The surface covered by this nanobody was a helix and the neighboring strands of a bacterial DUF5675 domain-containing protein, a patch where hydrophobic side chains lay among charged ones.

Our target: MHLLLTRRWFTLNSTIGDLTLDGQWLCFILEDVVRPSEAPKVYGATAIPYGCYEIALTHSPRFGRILPLLVGVPGFEGVRIHPGNTARDTEGCLLPGHSRTLDAVGQSRLAFASLFARLESAKLRAEKLTIEIVKG

Our starting binder: QVQLVESGGGLVQAGGSLRLSCVVSGSISSVYIMGWYRQAPGKQRELVAAISSSGRTYYVDSVKGRFTISKDNAKKTVYLQMNSLKPEDTADYFCNLRDLASPEGDVWGQGTQVTVSS

The target's helix presented E120, K123, L124 and R125, and its strands offered L57, H59 and I66. Numbering is sequential along each chain, with no antibody scheme, and mutations always refer to the binder. Every structure and outcome here came from computation, and none was measured.

## Trial 1

We began in CDR2 with I51→V/S54→E. I51 grazed target L124, and S54 had no consistent partner. The mutations rendered the binder less sticky in the prediction, with no reliable pose. The new glutamate may have repelled target E120, but it was not tested alone.

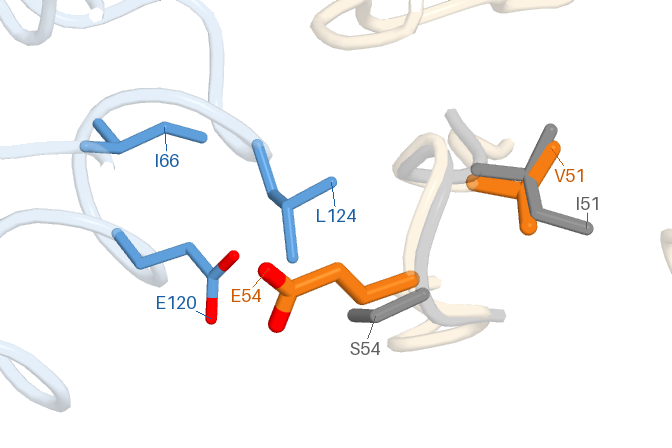
S54→E/I51→V near target I66, E120 and L124, with old side chains gray, new ones orange and target residues blue. Throughout, dashed lines are the polar contacts of just the one model drawn; some don't hold up in repeat predictions, and the text doesn't count them.

## Trial 2

Next came I33→T/R98→H/L100→F. I33 in CDR1 rested against target K123 and L124. In CDR3, R98 sat near the similarly charged target K123, and L100 touched target I66. The computed verdict for binding was impairment. The binder's placement was uncertain, though threonine plausibly offered too little hydrophobic surface.

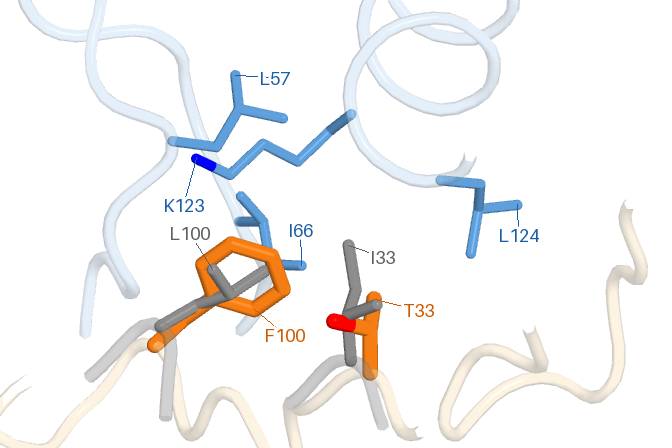
L100→F/I33→T with target L57, I66, K123 and L124.

## Trial 3

A50→Q/Y58→D/L100→F changed two CDR2 residues lying on target L124, with Y58 also reaching target R125, plus the leucine on target I66. When this was modeled, the complex was greatly destabilized and had no dependable pose. Polar replacements probably made poor neighbors for the target's leucine.

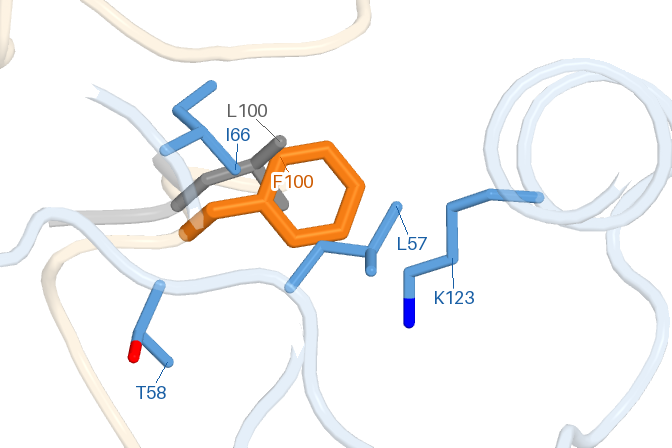
L100→F, overlaid on the parent's pose, with target L57, I66 and K123.

## Trial 4

In S52→W/L100→I, the CDR2 serine had only brushed target L124, while the leucine met target I66. The pair made the binder far less sticky by prediction. No clear pose emerged, so crowding by tryptophan was only a guess.

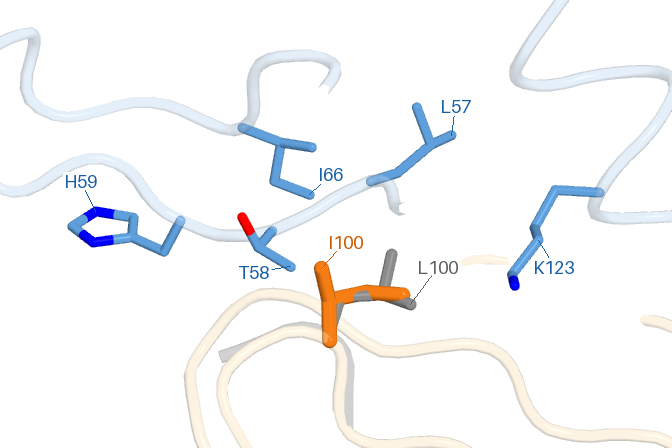
L100→I, overlaid on the parent's pose, with target L57, H59 and I66.

## Trial 5

Y58→W/L100→A enlarged the ring against target L124 and R125 and shortened the side chain against target I66. The predicted verdict was severe impairment, without a trustworthy pose. Either change could have spoiled the fit.

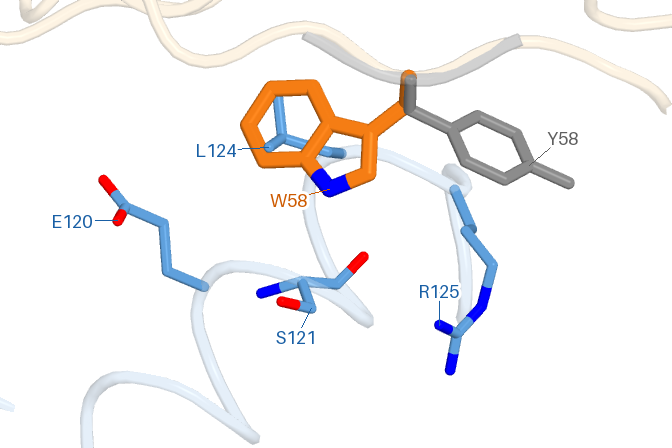
Y58→W, overlaid on the parent's pose, with target L124 and R125.

## Trial 6

S29→F/V31→R/S53→F spanned CDR1 and CDR2. Of the old residues, only V31 had a steady partner, target I66. The modeled complex was greatly stabilized, and this design became the parent.

F53 nestled against target L57, I66, F116 and E120, R31 lay on target H59, and F29 found no lasting contact. Binder S52 also gained a hydrogen bond to target E120. An aromatic ring bridging strands and helix seemed the likeliest explanation, although the three mutations came together.

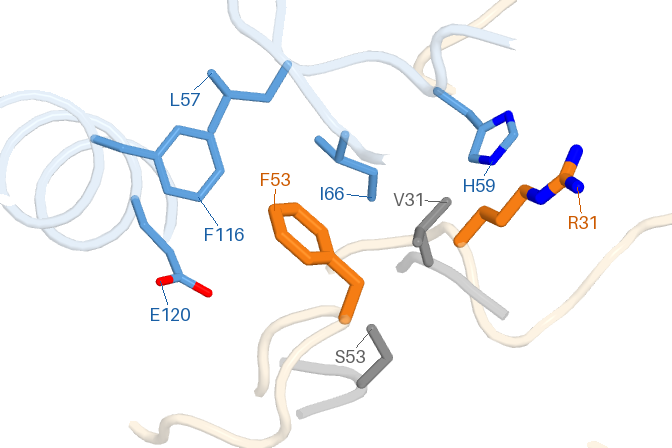
S53→F/V31→R with target L57, H59, I66, F116 and E120.

## Trial 7

R98→Q/E104→G took us to CDR3. R98 now hydrogen-bonded to the backbone of target K123 and touched target A126, while E104 had no regular partner. The mutations rendered the binder stickier in the model, and both were carried forward.

Q98 kept the backbone bond, and G104 skimmed target E54, A56 and V71. Binder D99 gained a salt bridge to target K123, and binder P103 settled on target V71. Removing like charges near the target's K123 and E54 may have let the loop approach.

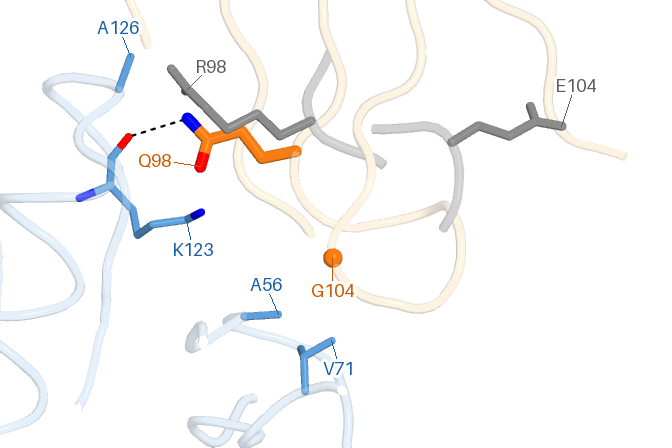
R98→Q/E104→G with target A56, V71, K123 and A126.

## Trial 8

R31→N/D99→P replaced the arginine on target H59 and an aspartate that engaged the target's A56, K123 and L57 backbone. The computed verdict was a large impairment, with no reliable pose. Proline cannot form a salt bridge and may also have distorted CDR3.

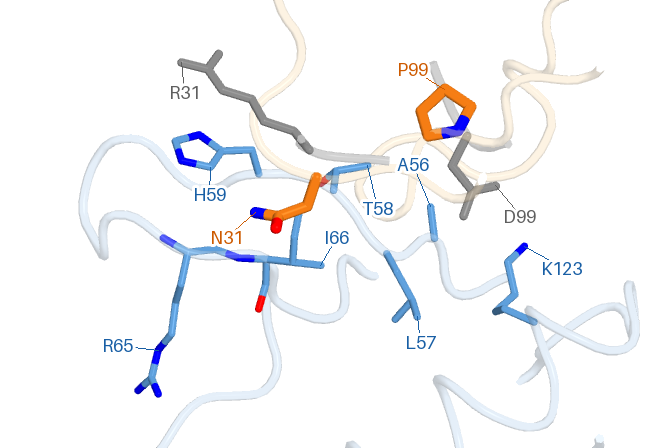
D99→P/R31→N, overlaid on the parent's pose, with target A56, L57, H59 and K123.

## Trial 9

R31→V/F53→S/Q98→R restored three starting residues where the parent touched, respectively, the target's H59, its hydrophobic patch around I66, and its K123. When this was modeled, the complex was destabilized. V31 had no steady partner, S53 only grazed target I66, and R98 scarcely reached target A126. Thinner packing was the likely cost.

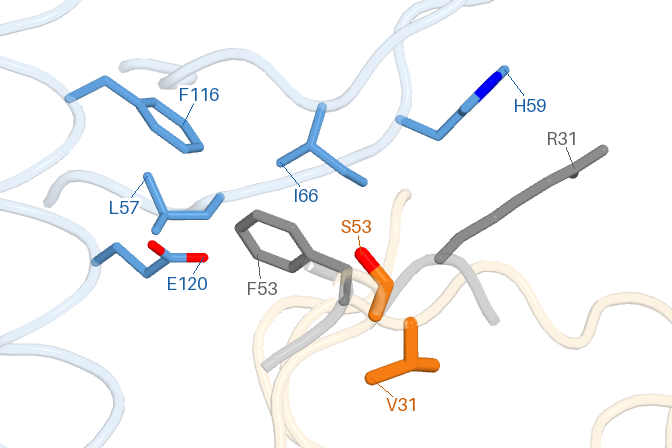
F53→S/R31→V with target L57, H59, I66 and F116.

## Trial 10

Y32→N/F53→W changed a CDR1 tyrosine without a consistent contact and the ring on target L57, I66, F116 and E120. The binder was predicted to be about as sticky as before, and the parent stayed. W53 kept the same partners, suggesting room for a larger aromatic, although binder D99 lost its salt bridge and binder P103 left target V71.

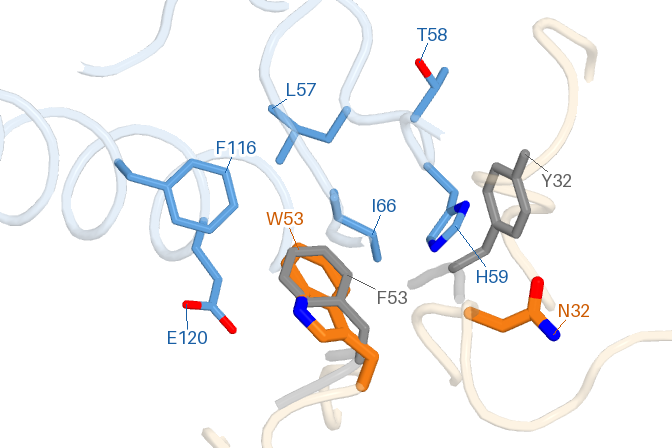
F53→W/Y32→N with target L57, I66, F116 and E120.

## Trial 11

Y58→F/Q98→E removed the hydroxyl from the ring on target L124 and R125 and made the residue on target K123 acidic. The predicted verdict was a large impairment. F58 retained its packing, and E98 formed a salt bridge to target K123, but binder D99 lost its own and binder F53 left target L57. Perhaps the two acids competed for one lysine.

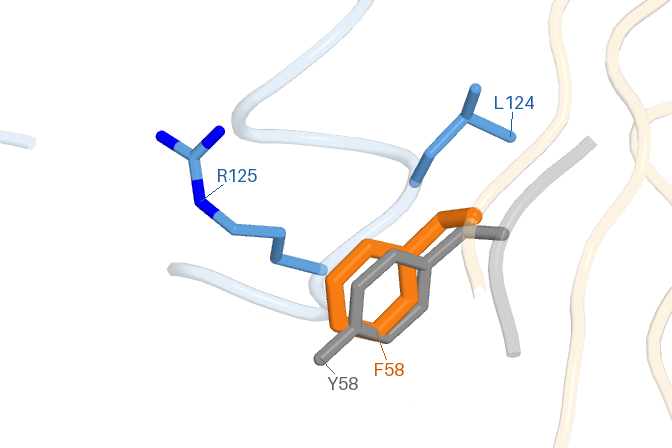
Y58→F with target L124 and R125.

## Trial 12

S52→T/F53→L/G104→E altered the serine bonded to target E120, the ring on the hydrophobic patch, and the glycine beside target E54. Once modeled, the complex was strongly destabilized and its arrangement uncertain. Added branching, lost aromatic surface or renewed charge repulsion could each have contributed.

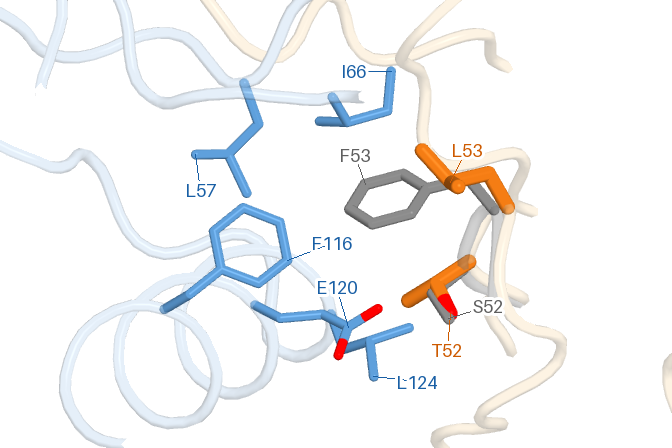
F53→L/S52→T, overlaid on the parent's pose, with target L57, I66, F116 and E120.

## Trial 13

Y58→N/Q98→E revisited the tyrosine on target L124 and R125 and the glutamine on target K123. It left the binder far less sticky in the prediction. N58 kept both partners and bonded to the backbone of target L124, while E98 again took the salt bridge from binder D99. That repetition cast suspicion on E98, though position 58 changed both times.

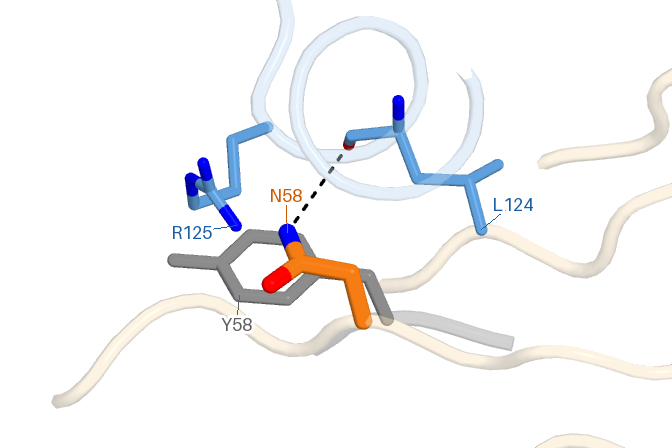
Y58→N with target L124 and R125.

## Trial 14

Y58→D/P103→F replaced the ring on target L124 and R125 and the proline on target V71. The computed verdict was severe impairment, with no dependable placement. Lost aromatic packing or a reshaped CDR3 might have been responsible.

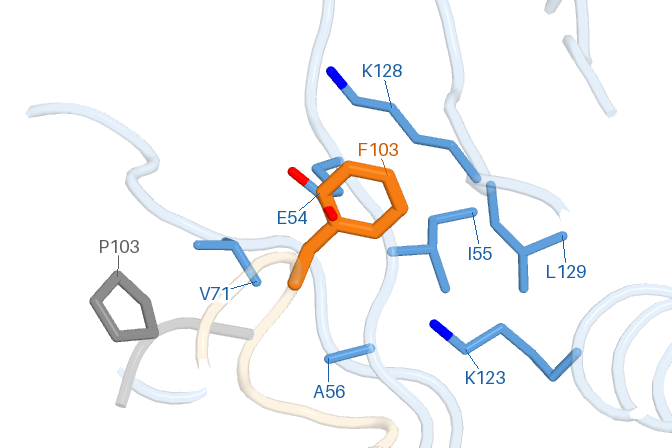
P103→F, overlaid on the parent's pose, with target E54, A56 and V71.

## Trial 15

R56→I/Y58→H changed CDR2 along the helix. R56 had a salt bridge to target E120 and hydrogen bonds to the target's S121 and A117 backbone, while Y58 covered target L124 and R125. The modeled complex was greatly destabilized and lacked a clear pose. Isoleucine can make none of those polar side-chain bonds, which probably mattered.

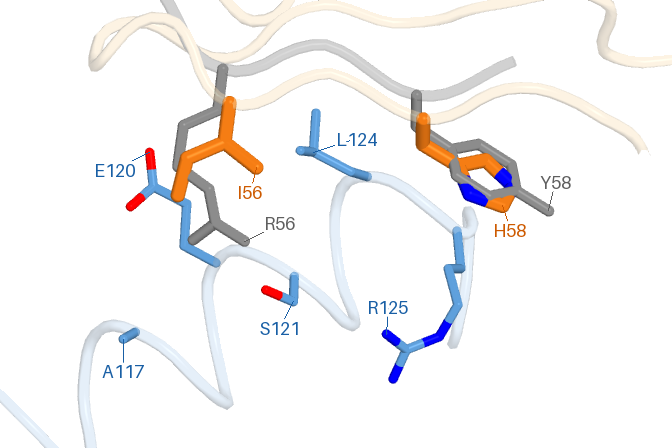
R56→I/Y58→H with target A117, E120, S121, L124 and R125.

## Trial 16

F53→R/G104→F exchanged the ring on the hydrophobic patch and the glycine skimming target E54, A56 and V71. The predicted binder became far less sticky and could not be placed reliably. Charge among hydrophobic residues and bulk in CDR3 were both plausible causes.

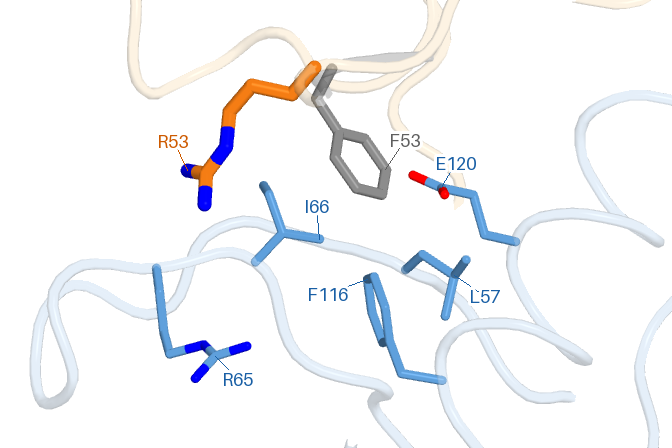
F53→R with target L57, R65, I66, F116 and E120.

## Trial 17

In S54→G/G105→D, the CDR2 serine had hydrogen-bonded to target E120, while the CDR3 glycine had no steady partner. The computed verdict was a large improvement, and both mutations were kept. Neither new residue made a lasting contact, and binder F53 lost its packing against target F116 and E120, so the contacts did not explain the gain.

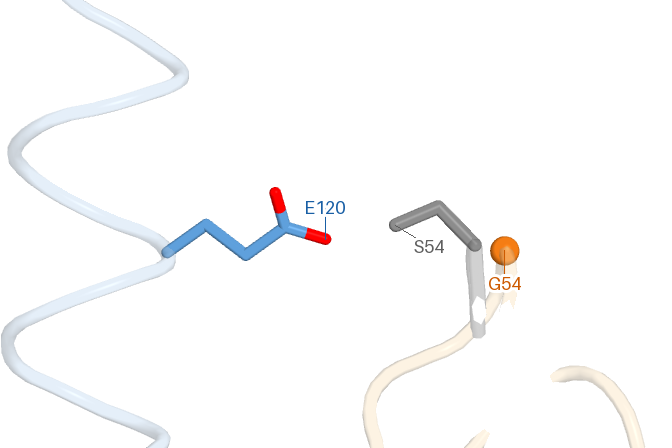
S54→G with target E120.

## What the target favored

The best design carried S29→F/V31→R/S53→F/S54→G/R98→Q/E104→G/G105→D. It was predicted to bind far better than the start, with a confidently modeled interface.

Its sequence: QVQLVESGGGLVQAGGSLRLSCVVSGSIFSRYIMGWYRQAPGKQRELVAAISFGGRTYYVDSVKGRFTISKDNAKKTVYLQMNSLKPEDTADYFCNLQDLASPGDDVWGQGTQVTVSS

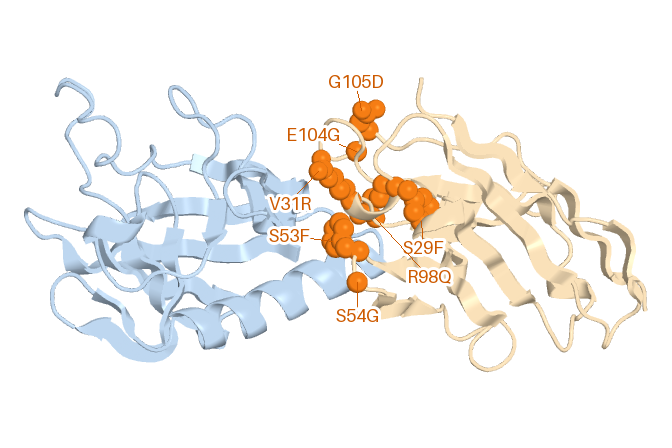
The final complex, with the target pale blue, the binder pale orange and side chains changed from the start as orange spheres.

Along the target's strands, the predictions favored an aromatic residue, F or W, at binder position 53 against target L57 and I66. The best design also set R31 on target H59 and P103 on target E54, A56 and V71, followed by glycine at 104.

Along the helix, they favored small, polar S52 and positive R56 facing target E120, and neutral Q98 beside acidic D99 facing target K123. Binder I33, L47, A50 and Y58 supplied packing across the target's K123 to R125. The binder's G54 and D105 were favored as a pair, for reasons left unclear.

The predictions argued against serine, leucine or arginine at binder position 53, an acid at 98, proline at 99, and replacing R56 or Y58. Every trial combined mutations, so each of these preferences remains an inference.